User: What is the target, and what is its binding site like?

Expert: It is an anti-sigma factor antagonist from a Leptospiraceae bacterium. The site spans helices and neighbouring loops, with a hydrophobic patch bordered by polar and charged residues. All structures and binding effects here are computed predictions, not laboratory measurements.

User: Here is the target: MSDSSLSIQKQESGGVTIVKVAGKLDAKTAPGLNNELKGLIAVGKVKLVIDMSGVSYIASAGVGTLKANLVAAKKASGDLRLAGLTSEVRDVLDVLGFTKLFVVTPSVADAMNGL

And here is the starting minibinder, 75 residues long: SKLRRLRREIRYVLRDARDFKDNEEKVQRAKDRLKQLLEMAGYSGSEAERKADTILDIFLNVDDIDFDVFDEEEQ

Folding the sequences together gives this model.
Amino acid sequence: MSDSSLSIQKQESGGVTIVKVAGKLDAKTAPGLNNELKGLIAVGKVKLVIDMSGVSYIASAGVGTLKANLVAAKKASGDLRLAGLTSEVRDVLDVLGFTKLFVVTPSVADAMNGL
Amino acid sequence: SKLRRLRREIRYVLRDARDFKDNEEKVQRAKDRLKQLLEMAGYSGSEAERKADTILDIFLNVDDIDFDVFDEEEQ
Repeated sequence: MSDSSLSIQKQESGGVTIVKVAGKLDAKTAPGLNNELKGLIAVGKVKLVIDMSGVSYIASAGVGTLKANLVAAKKASGDLRLAGLTSEVRDVLDVLGFTKLFVVTPSVADAMNGL
Repeated sequence: SKLRRLRREIRYVLRDARDFKDNEEKVQRAKDRLKQLLEMAGYSGSEAERKADTILDIFLNVDDIDFDVFDEEEQ
């Protein structure tokens, strides 16, 4: 792509909504993800796994989106978990302590355990 | 793993930068120091600069990052 883009695909499995995200998660693309996550929580789908395996880059808007929706999901007695972080994204999130804020797992299957 | 060994030094620079986030000169110095730490960890100059920019962007613009709550491991 000649510009920043993000693809979002949703799947339901066992009462958990899996949101597969691919591309760059930044100021241009974060609003689209935020709209999707807010919409899911608003209709009671509050057990969320974000499949991050296709995310090559994350900026403050993306992290803010993930954090805001974690808070919203937890308030509704759910959770928002991150699966499959790329090494680039994981390095940044780990230094900043976000890997202790979220449940972070190597795979979607692992993230679904206990939801 | 090399970034893990510098984690506490990186976080120290970030905590200091939080106090001066509206001072462009001091924020730039924090970025330069982060780049130096990342180069010491083995990243190229361009990779180190990009990572320093990203780390500082997130730290200064995402609310409620508190290393004291999250940081329970020894160096």

The binder's Arg50, in helix 3, forms a salt bridge with target Glu88. Will threonine in place of Arg50 let it engage the target more strongly?

Expert: No, about as strongly, according to the prediction. Thr50 makes no lasting contact with the target, which suggests that this salt bridge is dispensable. The starting design remains the current lead.

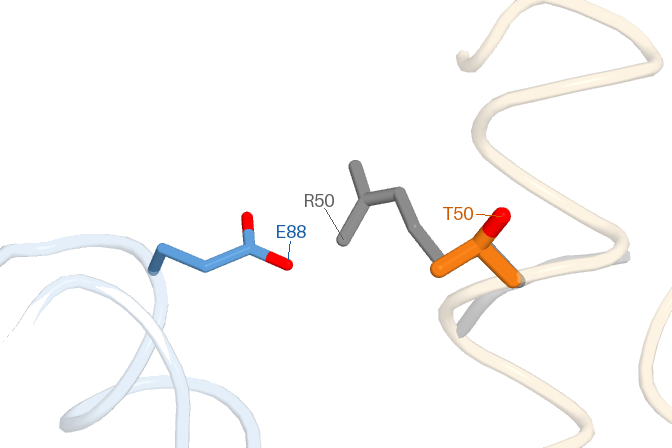
Threonine (orange) in place of binder Arg50 (gray), with target Glu88 (blue). Throughout, dashed lines are the polar contacts of just the one model drawn; the text counts only contacts that most of the models share.

User: Suppose someone swaps in tryptophan for Phe59, which rests against target Leu96 from helix 3. Would that be an upgrade for binding?

Expert: No, the prediction is more of a wash, so Phe59 stays. Tryptophan also rests on Leu96, and binder Arg7 gains a salt bridge to target Asp94. The larger ring seems to do much the same job.

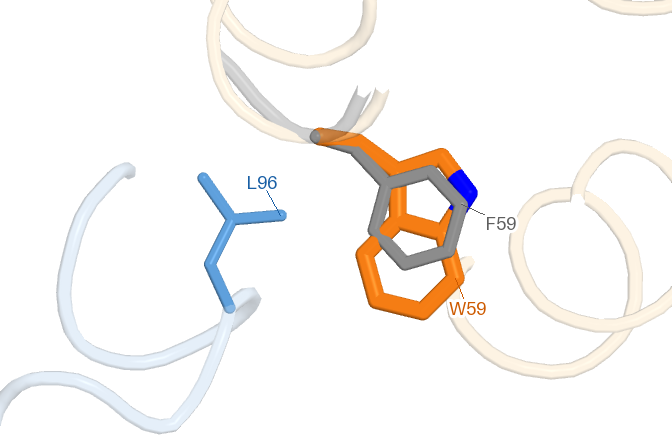
Tryptophan in place of Phe59, with target Leu96.

User: The binder's loop residue Asp63 hydrogen-bonds through its backbone to target Lys67. Would proline in its place be a step backward?

Expert: No, more like standing still in the model, and it is not kept. The bond survives, plausibly because proline still offers a backbone carbonyl. Binder Arg11 loses its bond to target Asp94, and binder Ile58 its contact with target Phe98.

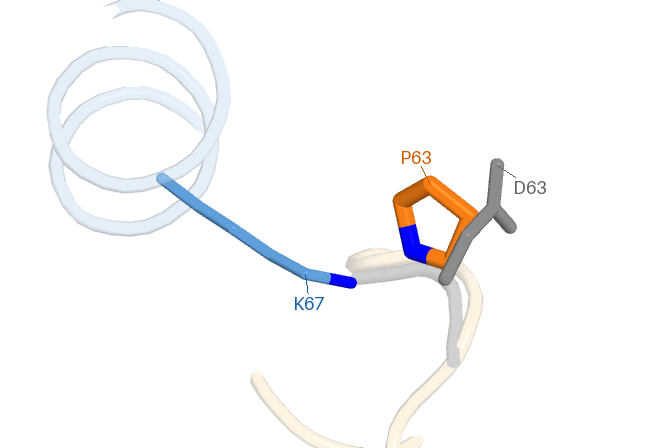
Proline in place of Asp63, with target Lys67.

User: How's binding affected by threonine in place of Leu6 in helix 1, plus serine in place of both Glu47 and Thr54 in helix 3? Only Thr54 has steady contacts, with target Tyr57 and Val92.

Expert: Positively, the model predicts, and this becomes the current lead. Ser54 keeps both contacts and adds a hydrogen bond to the backbone of target Ile58. Ser47 grazes target Glu88, while Thr6 stays off the interface. Binder Lys51 now nestles against target Glu88, Asp91 and Val92, although binder Arg11 and Asp64 lose links to target Asp94 and Lys67, respectively. Smaller side chains may let helix 3 settle closer, but no single mutation can take the credit.

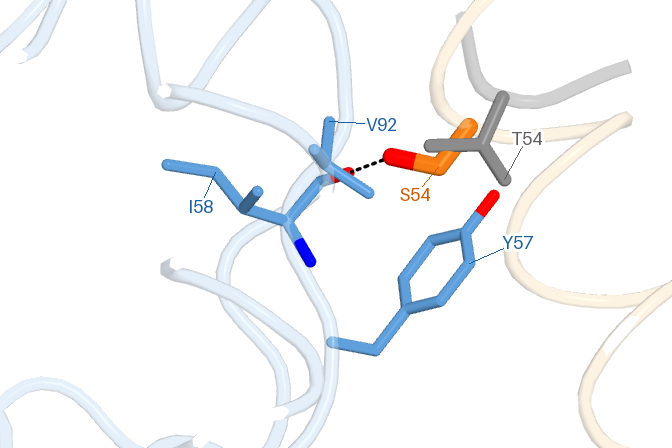
Serine in place of Thr54, with target Tyr57, Ile58 and Val92.

User: In helix 3, Arg50 pairs with target Glu88, Asp53 brushes target Tyr57, and Asp57 hydrogen-bonds to the backbone and side chain of target Ser60. Does lysine in place of Arg50, with tryptophan for Asp53 and serine for Asp57, improve binding, or is it a liability?

Expert: It's a predicted liability, so the current lead stands. Lys50 and Trp53 find no steady partner, Ser57 only skims Ser60, and binder Lys51 loses its salt bridge to target Asp91. Losing the Ser60 hydrogen bonds is a plausible cause, though the mutations cannot be separated.

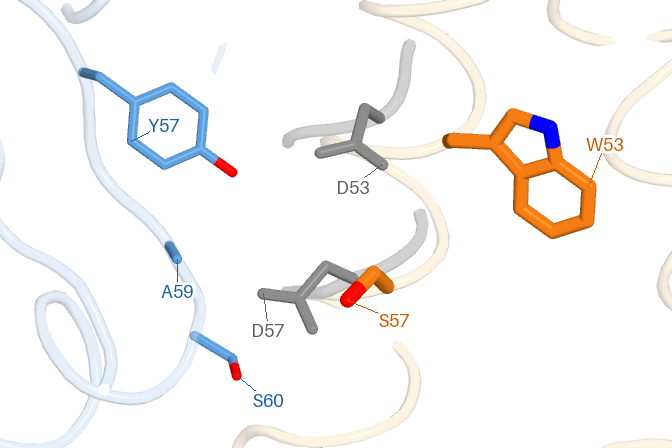
Serine in place of Asp57 and tryptophan in place of Asp53, with target Tyr57, Ala59 and Ser60.

User: Will tyrosine in place of Ser47, which just reaches target Glu88, let the binder engage more strongly?

Expert: No, far less strongly in the prediction, so Ser47 stays. Tyr47 makes no stable contact. Binder Lys51 loses its bridge to target Asp91 while gaining a bond to the Glu88 backbone, and binder Ser54 comes away from target Tyr57 and Val92. The bulky ring may disturb how helix 3 sits.

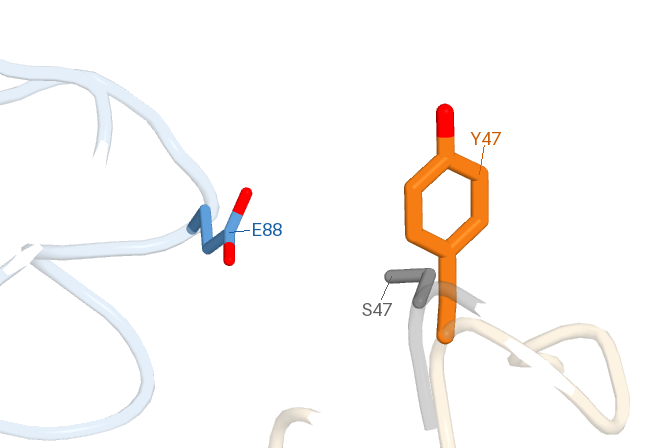
Tyrosine in place of Ser47, with target Glu88.

User: Suppose someone puts aspartate in place of Arg11, arginine in place of Phe59 and glutamate in place of Phe67. Arg11, in helix 1, bonds to the backbone of target Val95, while Phe59 and helix 4's Phe67 touch target Leu96. Would that be an upgrade?

Expert: No, it is computed to be a wash and is set aside. Asp11 hardly reaches Val95 and Glu67 has no steady contact, but Arg59 still lies against Leu96, presumably through its hydrocarbon stem. New contacts from binder Arg7 and Ile55 to Val95 may offset the losses.

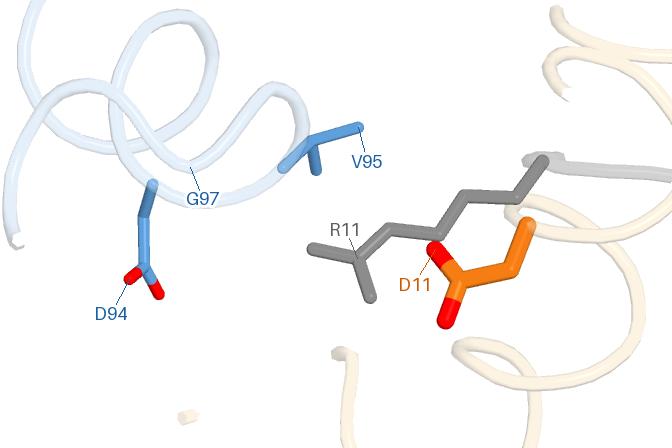
Aspartate in place of Arg11, with target Asp94, Val95 and Gly97.

User: Would phenylalanine in place of Arg7, tyrosine in place of Arg11 and leucine in place of Asp57 be a step backward? Arg7, in helix 1, lightly touches target Asp94 and Val95, while the other two bond to target Val95 and Ser60, respectively.

Expert: Yes, predicted binding worsens sharply, and the design is dropped. The model cannot place the binder reliably, so there are no new contacts to interpret. Leucine's side chain cannot make aspartate's hydrogen bonds, but losing both arginines could also matter.

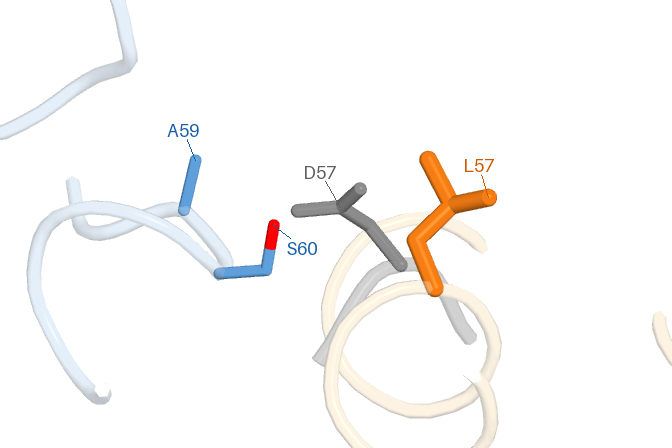
Leucine in place of Asp57, with target Ala59 and Ser60.

User: How's binding affected by glutamine in place of Tyr43, tyrosine in place of Lys51 and isoleucine in place of Asp57? Tyr43, in a loop, hydrogen-bonds to target Asp91, Lys51 bridges target Glu88 and Asp91, and Asp57 holds target Ser60.

Expert: Negatively, by a wide predicted margin, so none is kept. Again no trustworthy bound arrangement emerges. Removing a positive charge between two acids along with Ser60's bonding partner probably costs too much, though each mutation's share is unknown.

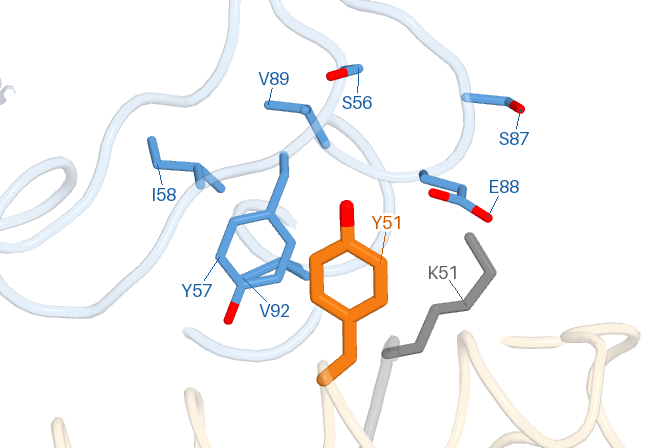
Tyrosine in place of Lys51, with target residues including Tyr57, Glu88 and Val92.

User: Phe70, in helix 4, lies against target Gly97. Does leucine in place of Phe70 improve binding, or is it a liability?

Expert: It improves predicted binding, and this design becomes the current lead. Leu70 touches both Gly97 and target Lys100, and binder Glu73 gains a salt bridge to that lysine. Binder Arg11 also adds contacts with target Asp94 and Val95. A smaller hydrophobic side chain may fit this edge of the site more comfortably.

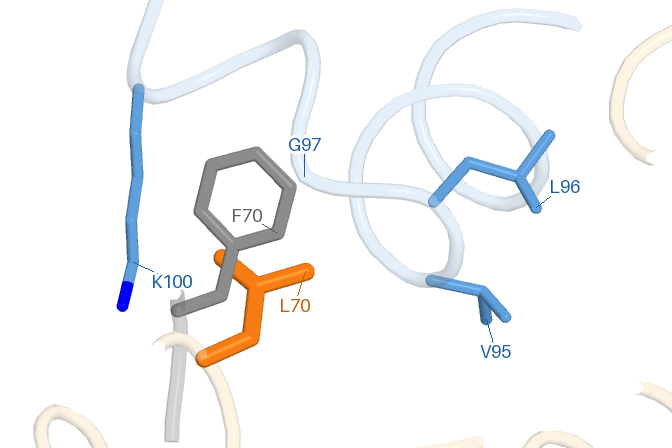
Leucine in place of Phe70, with target Val95, Leu96, Gly97 and Lys100.

User: Asn61, at the end of helix 3, skims target Ser60. Will histidine in its place let the binder engage more strongly?

Expert: No, it is expected to bind about as strongly, so Asn61 stays. His61 leans more fully on Ser60, but that extra contact with a small polar residue apparently adds little.

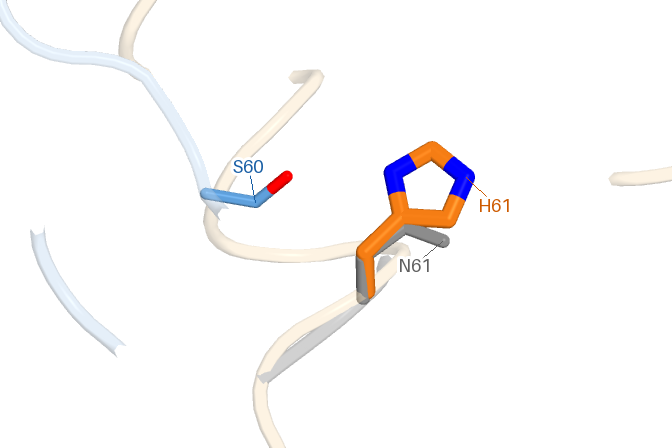
Histidine in place of Asn61, with target Ser60.

User: Suppose someone swaps in tryptophan for Leu14, a helix 1 residue in faint contact with target Leu96. Would that be an upgrade?

Expert: No, a large predicted downgrade, and Leu14 stays. Trp14 has no steady target contact. Binder Arg11 loses its bond to target Asp94 and its packing against Val95, and binder Ile58 parts from the target's own Ile58. The big ring may crowd the binder's helices and shift their contact residues.

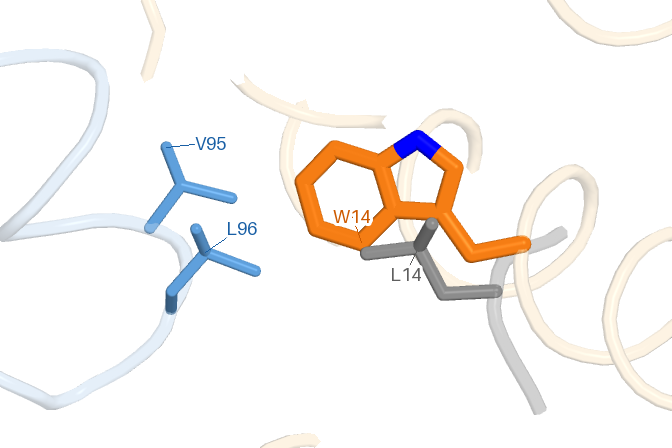
Tryptophan in place of Leu14, with target Val95 and Leu96.

User: Would asparagine in place of Arg50, the salt-bridge partner of target Glu88, be a step backward?

Expert: No, the model has it standing still, and the current lead is unchanged. Asn50 only brushes target Tyr57, and binder Asp57 loses its packing against target Ser60. As with threonine, the bridge seems expendable, perhaps because binder Lys51 also pairs with Glu88.

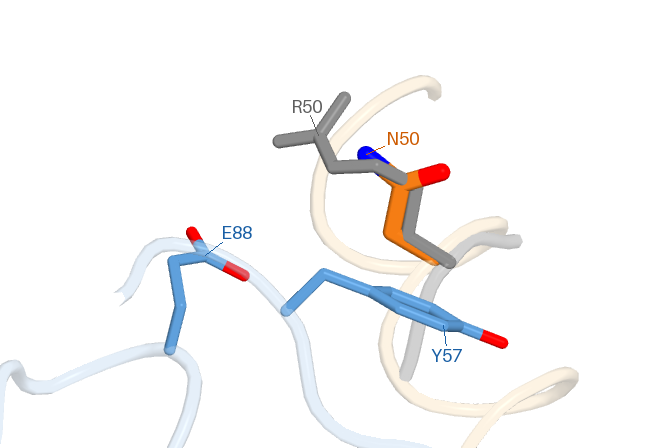
Asparagine in place of Arg50, with target Tyr57 and Glu88.

User: How's binding affected by serine in place of Asp53, tryptophan in place of Ile58 and leucine in place of Glu73? Asp53 grazes target Tyr57, and Glu73, in helix 4, pairs with target Lys100. Binder Ile58, in helix 3, sits among target Ile58, Ala59, Ser60, Val63, Leu96 and Phe98.

Expert: Very negatively in the prediction, so the design is discarded. The binder docks differently. Trp58 touches target Tyr57, Ala59, Val92 and Leu96 and bonds to the target's Ile58 backbone, Leu73 moves to target Val63, Lys67 and Phe98, and Ser53 has no steady partner. Tryptophan may be too large for isoleucine's pocket, although the other mutations could contribute.

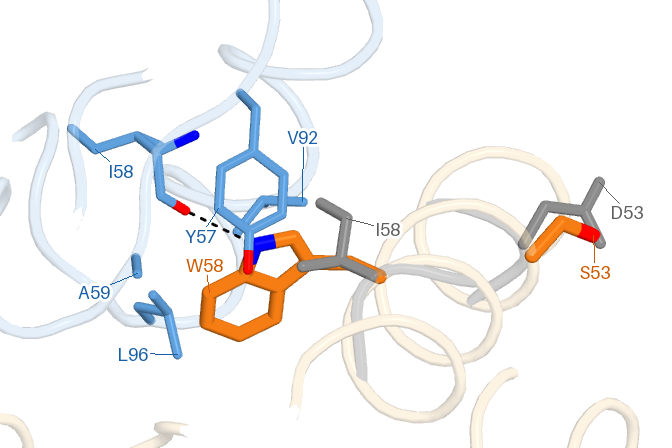
Tryptophan in place of Ile58 and serine in place of Asp53, with the old binder overlaid on the new pose beside target Tyr57, Ile58, Ala59, Val92 and Leu96.

User: Does alanine in place of Asn61, with its light touch on target Ser60, improve binding, or is it a liability?

Expert: Neither; it's modelled as neutral and is not kept. Ala61 touches Ser60 just as lightly, while binder Asp57 and Val62 lose packing there and binder Arg7 loses a bridge to target Asp94. With histidine also neutral, this position looks tolerant.

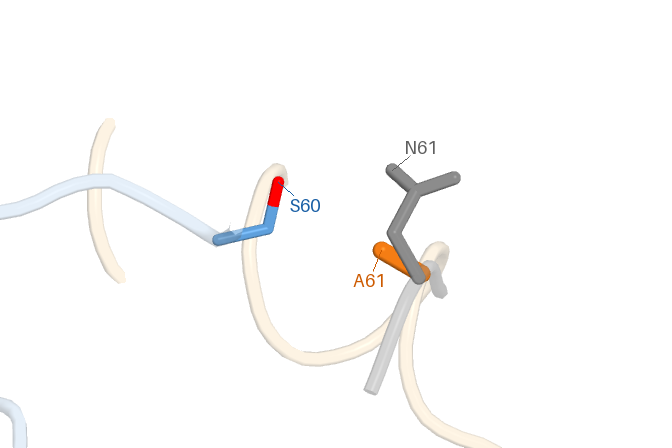
Alanine in place of Asn61, with target Ser60.

User: Val62, in the loop after helix 3, contacts target Ser60, Val63 and Phe98. Will phenylalanine in place of Val62 let the binder engage more strongly?

Expert: Yes, more strongly by prediction, making this the current lead. Phe62 keeps the same partners, and binder Asn61 settles against Ser60. Binder Asp57 loses packing there, and binder Asp63 and Leu70 lose contacts with target Lys67 and Lys100, respectively. The contacts alone don't explain the gain, but the ring may cover the hydrophobic Val63 and Phe98 more completely.

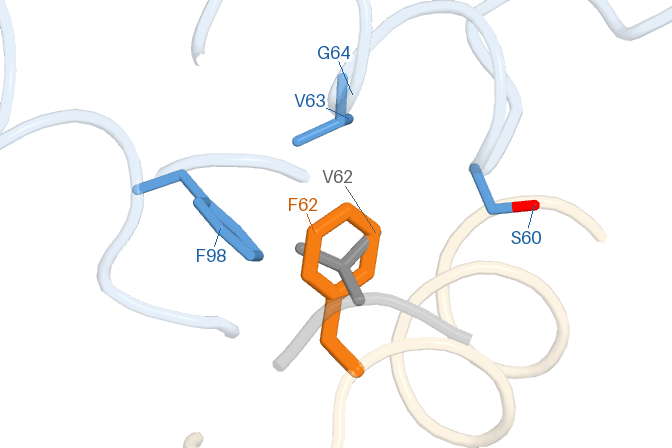
Phenylalanine in place of Val62, with target Ser60, Val63, Gly64 and Phe98.

User: Which design is best overall?

Expert: That one, with threonine in place of Leu6, serine in place of Glu47 and Thr54, phenylalanine in place of Val62 and leucine in place of Phe70. It is predicted to bind far better than the starting design, with a confidently modelled interface.

Its sequence is: SKLRRTRREIRYVLRDARDFKDNEEKVQRAKDRLKQLLEMAGYSGSSAERKADSILDIFLNFDDIDFDVLDEEEQ

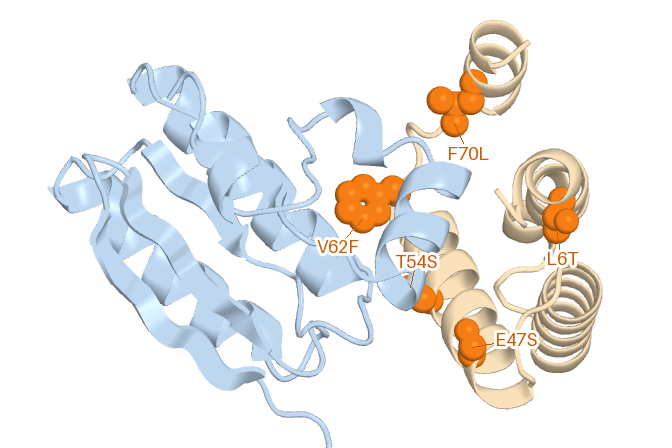
The final complex, with the target in pale blue, the binder in pale orange and side chains that differ from the start as orange spheres.

User: So what does this target want from a binder?

Expert: The predictions favor a closely seated helix 3 with a hydrophobic centre. Binder Ile58 sits against target Val63, Leu96 and Phe98, with an aromatic ring at position 62 beside it and leucine at position 70 over target Gly97.

Around that centre, they favor binder Lys51 between target Glu88 and Asp91, binder Asp57 bonding to target Ser60, and small polar side chains at binder positions 47 and 54. The evidence for positions 51, 54, 57 and 58 comes from combined mutations, so their individual roles are inferred. Positions 50, 59 and 61 tolerate the replacements tried.

The predictions argue against bulky aromatics at binder positions 14 and 47, and probably 58, and against giving up the charge of Lys51 or the hydrogen bonds of Asp57.